Q: The target is a cupin domain-containing protein from Claveliimonas bilis.

Target sequence: MKKESLHEINQYEDKMFPIGMYVATRDSIIPPGRGYRDFHWHEELQITLVLRGELTIRIHTEDYILEKGEAVFFNRNLLHAITWLSEDGKYVSINFPDCLLGFFPGSRMEQEAVIPYIGGDAFKAVKLRRKNNWQRESILKILPAPLEKRKHLW

Starting minibinder: GLSKEEVIDFWLKWASILIYAALAIQFPEKRDEYKKLVKEILDEFEIDDKDEIYKLFVEFVENYKDYSEEKRKKLFKKLRKAGSKLFDKEMDR

Co-folded model of the target and the binder:
Amino acid sequence: MKKESLHEINQYEDKMFPIGMYVATRDSIIPPGRGYRDFHWHEELQITLVLRGELTIRIHTEDYILEKGEAVFFNRNLLHAITWLSEDGKYVSINFPDCLLGFFPGSRMEQEAVIPYIGGDAFKAVKLRRKNNWQRESILKILPAPLEKRKHLW
Amino acid sequence: GLSKEEVIDFWLKWASILIYAALAIQFPEKRDEYKKLVKEILDEFEIDDKDEIYKLFVEFVENYKDYSEEKRKKLFKKLRKAGSKLFDKEMDR
């Protein structure tokens, strides 16, 4: 059972379209703040993408070592923390609720994919690498410079 | 049907479209770049820029700030329905 004290509660200005993006560097996560060697969990799905340097993120029981241009996509409600970030490291984490993947209540996607995988143990995390996934190239183009000044897009 | 890996791939493509929509609304000076990225995703499904899903995406991002909350909600519902049709097509191929 996950401790409620480790529960990160995210808030959004636009609840219809809730997508959060957080850009971080070593200076912004050390010593205060949630995420660096400080395990937490939340209800959102997460993509963590390395923009510069490298990091290690622990998700559930597995460590993921990510270099520039690599990402990890992982399920809701998993304990996770950045356990190491290189001195020059910079990354973005993107949080969004699983309902955005289901389209609408009762959809085929919800019934055949989201509920079985997001609601169960079948999916925890997947590492995204440059060669095998167009998302890595697209994600690298995603960030305008001012995102580091915002906790949420809207 | 789709394998687990193919479902995750679809999720990431759909999530990327929504993320690009958020960014295109927030940063209009980069809107054309995000529209191009969405076209690249849709090309993976053999869908061109005359298709309803791309037109709904463009209408959503270009008019979001000017639309009422109710019109934003209706348009986003249409976009989600178009995405659902795309998923159903991929499941049945």
């Amino acid at each position: 059972m996950k401790k409620e004290s480790l529960h990160e509660i995210n808030q959004y200005e636009d609840k219809m379209f809730p997508i959060g993006m957080y850009v971080a560097t070593r200076d912004s996560i050390i010593p205060p703040g949630r995420g660096y060697r400080d395990f937490h969990w939340h209800e959102e799905l997460q993509i963590t993408l390395v923009l510069r340097g490298e990091l290690t993120i622990r998700i559930h029981t597995e460590d993921y070592i990510l270099e520039k241009g690599e990402a990890v996509f992982f399920n809701r409600n998993l304990l996770h923390a950045i356990t190491w970030l290189s001195e020059d490291g910079k990354y973005v984490s993107i949080n969004f609720p699983d309902c955005l993947l289901g389209f609408f209540p009762g959809s085929r996607m919800e019934q055949e994919a989201v509920i079985p995988y997001i609601g169960g143990d079948a999916f925890k995390a997947v590492k995204l690498r440059r060669k095998n996934n167009w998302q890595r190239e697209s994600i690298l183009k995603i960030l305008p410079a001012p995102l580091e000044k915002r906790k949420h897009l809207w | 049907g789709l394998s687990k890996e193919e479902v995750i791939d679809f999720w990431l493509k759909w999530a990327s479209i929504l993320i690009y929509a958020a960014l295109a609304i927030q940063f209009p000076e980069k809107r054309d770049e995000y529209k191009k990225l969405v076209k690249e995703i849709l090309d993976e499904f053999e869908i061109d820029d005359k298709d309803e899903i791309y037109k709904l995406f463009v209408e959503f991002v270009e008019n979001y700030k000017d639309y009422s909350e109710e019109k934003r909600k209706k348009l986003f519902k249409k976009l989600r329905k178009a995405g659902s049709k795309l998923f159903d097509k991929e499941m049945d191929r």

A: All structures and binding effects discussed here are predicted by computation, not measured in a laboratory.

Q: Does K73→R, in the binder's fourth helix, reduce binding to the target?

A: No, it increases predicted binding, and this variant becomes the running best. Lysine and arginine both lie against target M16. Arginine's broad, flat tip may cover the methionine better, but the contacts alone don't explain the gain.

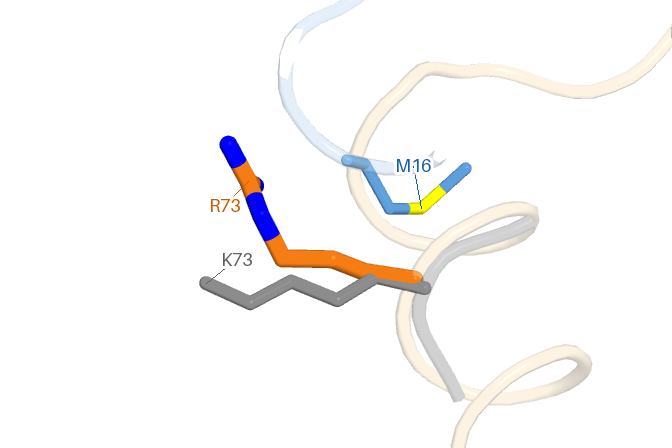
K73→R beside target M16, with the old side chain gray, the new one orange and target residues blue. Only one of the repeated predictions is pictured each time, with dashes for its possible hydrogen bonds; only those that persist from model to model count as bonds in the text.

Q: Does Y64→R, in the third helix, compromise recognition of the target?

A: No, predicted recognition is essentially unaffected, so the running best keeps Y64. The tyrosine hydrogen-bonds to target D14 and rests against M16 and W154. Arginine forms a salt bridge with D14 instead, which may make up for the lost packing.

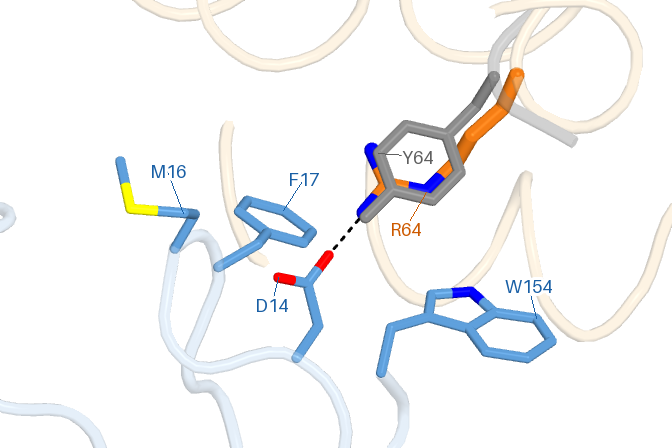
Y64→R with target D14, M16, F17 and W154.

Q: Would E44→D, in the second helix, hurt the binder's grip?

A: No, binding is expected to hold steady, and E44 stays. Glutamate has no lasting contact with the target, and the shorter aspartate only grazes target W134. Exchanging acids at the margin of the interface probably changes little.

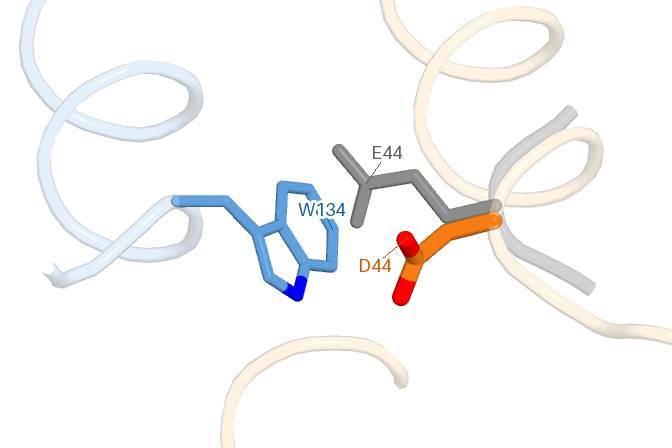
E44→D with target W134.

Q: Does Q26→V, in the first helix, reduce binding?

A: No, modelled binding holds, and the swap is set aside. Both side chains lean on target L153. Valine is the more hydrophobic partner for a leucine, but the carbon portion of glutamine seems to serve equally well.

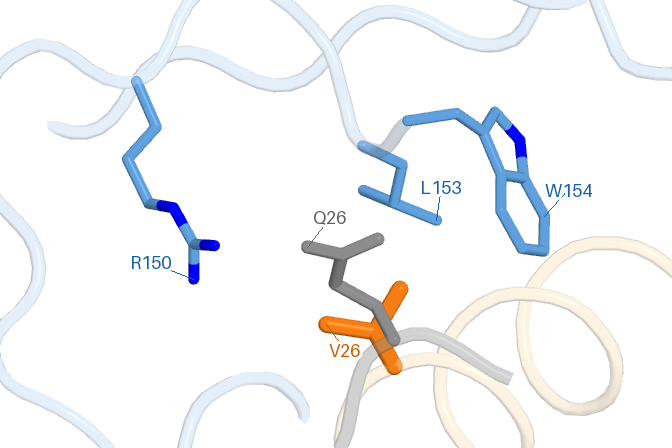
Q26→V with target R150, L153 and W154.

Q: Does S84→D, in the fourth helix, compromise recognition?

A: No, computed recognition is about the same, so S84 remains. Serine sits against target F103 and F104, whereas aspartate accepts a hydrogen bond from the backbone of target M109. Binder W11 meanwhile loses touch with M109, among other shifts, so gains and losses may cancel.

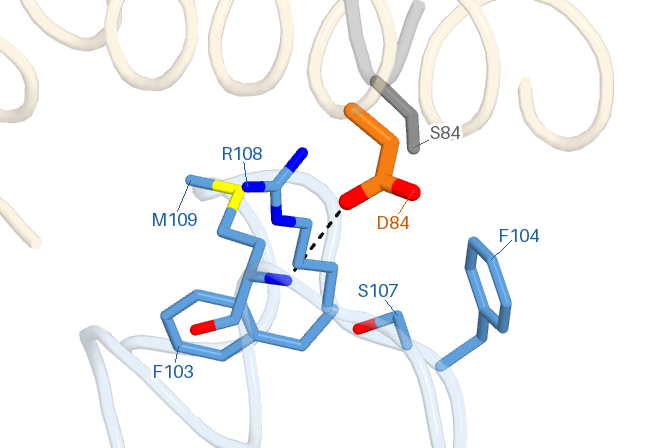
S84→D with target F103, F104, S107, R108 and M109.

Q: Would F76→Y, in the same helix, hurt the grip?

A: No, the predicted grip is steady, and F76 is kept. Either ring meets target M16 and F17, though tyrosine gives up the contact with L100. The shared aromatic ring probably does the work, as the added hydroxyl finds no hydrogen bond on the target.

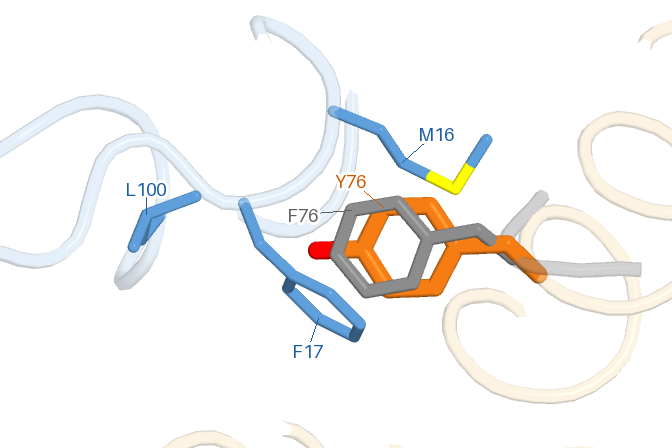
F76→Y with target M16, F17 and L100.

Q: The next step is G83→K, also in the fourth helix. Does it reduce binding?

A: No, binding is predicted to hold, and G83 stays. Glycine just brushes target F103. Lysine reaches target L101, G102 and M109, hydrogen-bonding to the backbone of L101 and G102. However, binder W14 loses its bond to the backbone of target L100, so the new contacts may merely replace old ones.

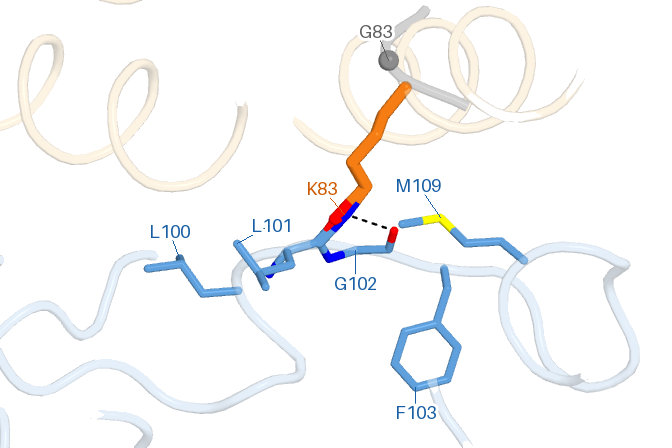
G83→K with target L100, L101, G102, F103 and M109.

Q: Does L12→W, in the first helix, compromise recognition?

A: Yes, predicted recognition is compromised, and the running best keeps L12. Leucine nestles against target F73 and L128. Tryptophan retains L128 and reaches I47, W134 and I139, but both it and binder I8 lose contact with target F73. The bulky ring may unsettle the helix on this hydrophobic surface, despite its wider reach.

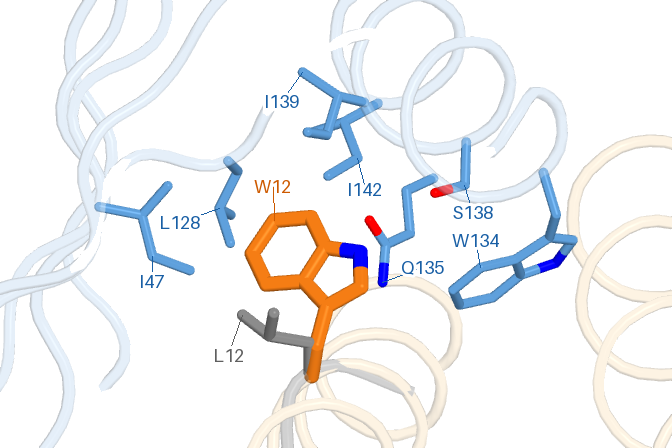
L12→W with target residues including I47, L128, W134 and I139.

Q: Would K81→Y, in the fourth helix, hurt the binder's grip?

A: No, binding is expected to stay level, so K81 remains. Both residues lie against target F104. An aromatic partner might seem a better match for phenylalanine, but lysine's long carbon chain apparently offers comparable packing.

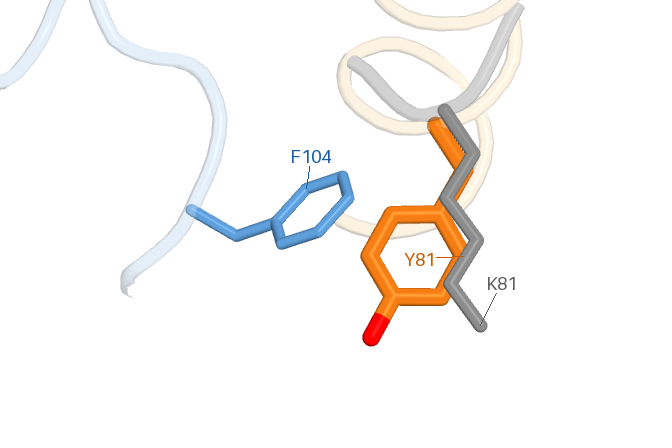
K81→Y with target F104.

Q: Does Y64→G, in the third helix, reduce binding?

A: No, computed binding holds, and Y64 again stays. Glycine gives up the hydrogen bond to target D14 and the packing against M16 and W154, while binder R72 picks up a salt bridge with D14. That may compensate, or, since arginine is also tolerated, position 64 may simply contribute little.

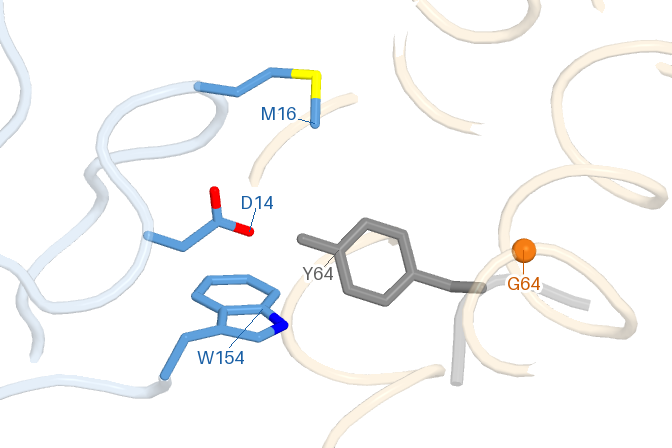
Y64→G with target D14, M16 and W154.

Q: Does F27→A, in the loop after the first helix, compromise recognition?

A: No, modelled recognition is much the same, and the swap is not carried forward. Phenylalanine touches target L147, R150 and L153, while alanine makes no stable contact. This patch near the end of the target chain therefore seems to add little.

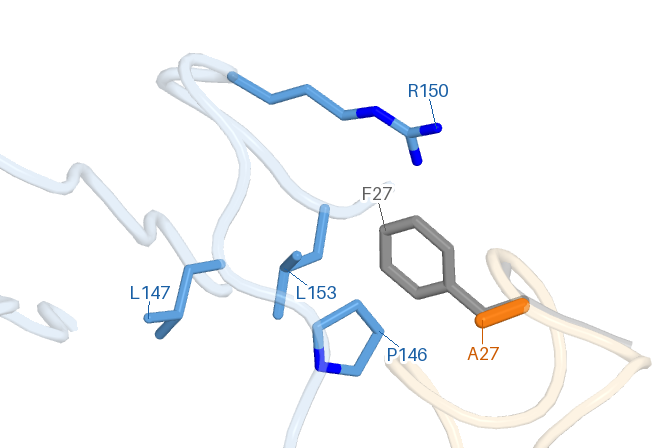
F27→A with target P146, L147, R150 and L153.

Q: Would F87→L, in the fourth helix, hurt the grip?

A: Yes, it is predicted to weaken binding, so F87 stays. The ring fits against target F103, R108 and M109. Leucine keeps F103 and M109 but loses R108, and neighboring binder D88 stops packing there too. A flat aromatic face may support the arginine in a way that a smaller, branched side chain cannot.

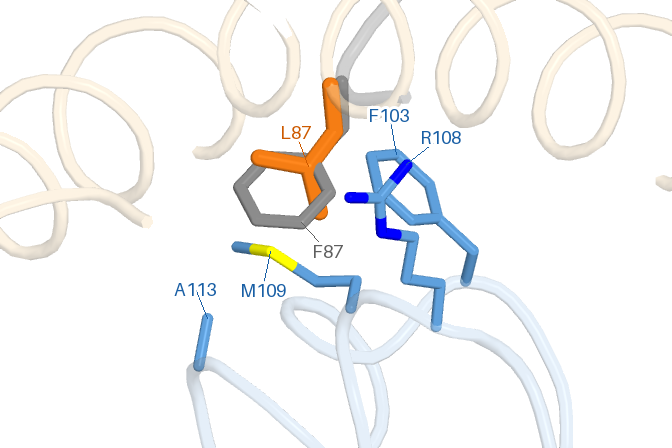
F87→L with target F103, R108, M109 and A113.

Q: Does S16→T, in the first helix, reduce binding?

A: No, predicted binding holds, leaving the running best as it is. Serine skims target S138 and I139, and threonine skims only I139. An extra methyl group appears too small to create useful packing.

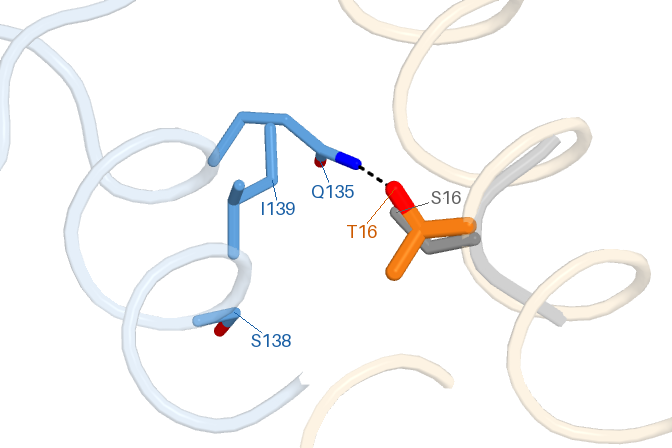
S16→T with target Q135, S138 and I139.

Q: Does R73→I, in the fourth helix, compromise recognition?

A: No, computed recognition is largely unaffected, and R73 is retained. Arginine rests on target M16, which isoleucine hardly reaches. Neither positive charge nor close packing seems essential here, so arginine's earlier advantage over lysine remains unexplained.

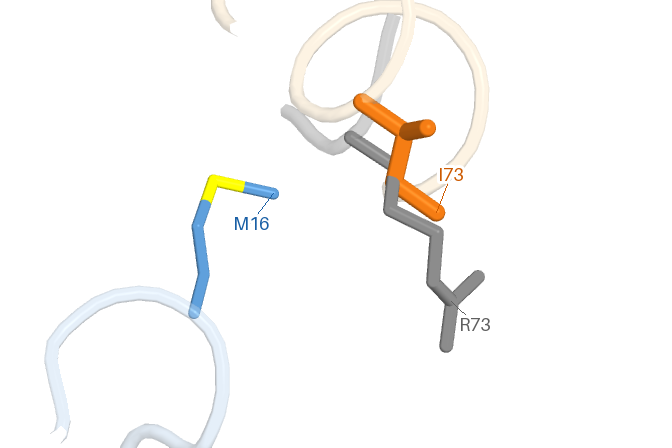
R73→I with target M16.

Q: Would S16→F, in the first helix, hurt the binder's grip?

A: No, it is predicted to improve it, and F16 joins R73 in the running best. Where serine has only glancing contact with target S138 and I139, phenylalanine settles against I47, on a target strand. The large nonpolar ring probably reaches a hydrophobic surface that serine and threonine are too short to cover.

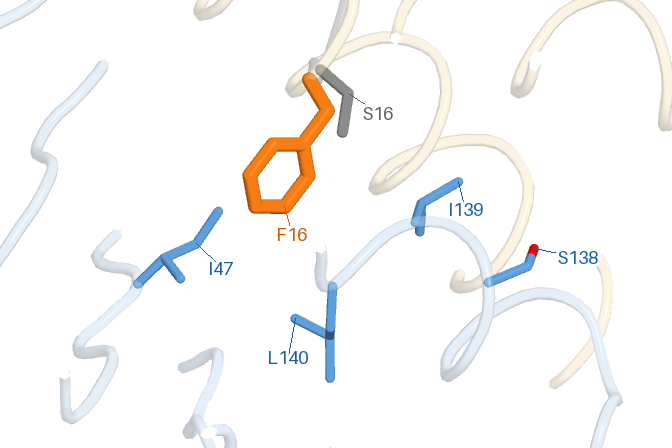
S16→F with target I47, S138, I139 and L140.

Q: Does R73→F, in the binder's fourth helix, reduce binding?

A: No, modelled binding holds, and R73 stays. Phenylalanine makes only faint contact with target M16, where arginine lies closer. Like isoleucine, it suggests that a more hydrophobic side chain brings no advantage here.

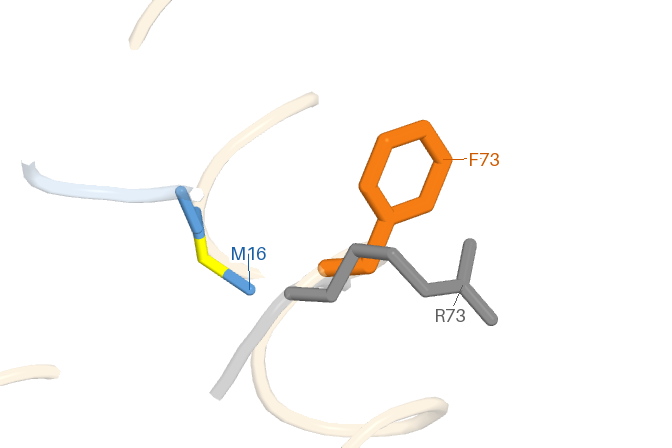
R73→F with target M16.

Q: Does Y34→N, in the second helix, compromise recognition?

A: Yes, predicted recognition suffers at this step, so Y34 is kept. Tyrosine only brushes target P144, and asparagine has no persistent target contact. So small a loss doesn't readily explain the result. The ring may help brace the binder itself, and asparagine is generally less favorable in a helix.

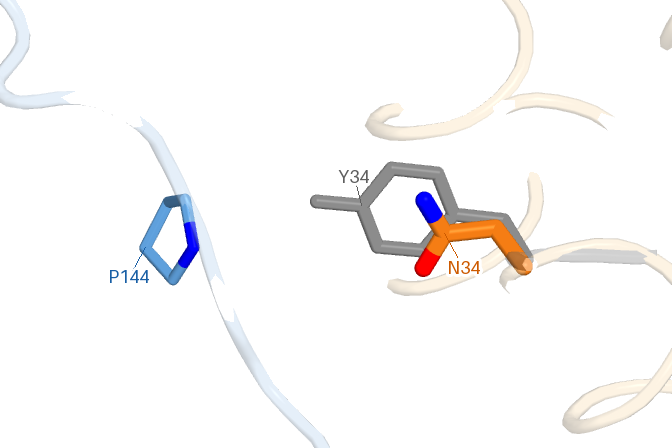
Y34→N with target P144.

Q: Which design comes out best overall?

A: The one carrying K73→R and S16→F. It is predicted to bind better than the start, and its interface is modelled with confidence.

Its sequence: GLSKEEVIDFWLKWAFILIYAALAIQFPEKRDEYKKLVKEILDEFEIDDKDEIYKLFVEFVENYKDYSEEKRRKLFKKLRKAGSKLFDKEMDR

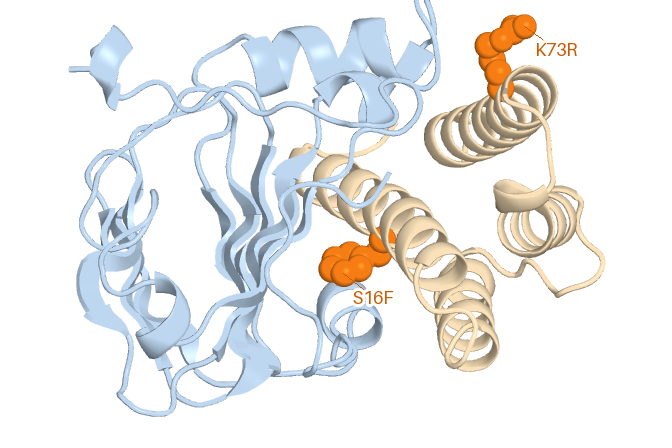
The whole final complex, with the target pale blue, the binder pale orange and the changed side chains, F16 and R73, as orange spheres.

Q: What does this target want from a binder?

A: The predictions favor a broad hydrophobic face, built mainly from the binder's first and fourth helices. On the first, they favor leucine over tryptophan at position 12, against target F73 and L128, and phenylalanine over a small polar residue at 16, reaching target I47. Binder W11 lies among target L101, M109 and Y117, W14 bonds to the backbone of target L100, and binder L18, A21 and A22 gather around target F17. No swap tests these, so their importance is inferred from contacts.

On the fourth helix, the predictions favor an aromatic ring at 87, against target F103, R108 and M109, near the untested salt bridge from binder D92 to target R108. Phenylalanine and tyrosine both serve at 76. At 73, beside target M16, arginine does better than lysine, with isoleucine and phenylalanine about level with arginine.

The swaps to avoid, by these predictions, are L12→W, F87→L and Y34→N. Binder positions 26, 27, 44, 64, 81, 83 and 84 tolerate the replacements tried, but none improves predicted binding, even where it adds a hydrogen bond or salt bridge.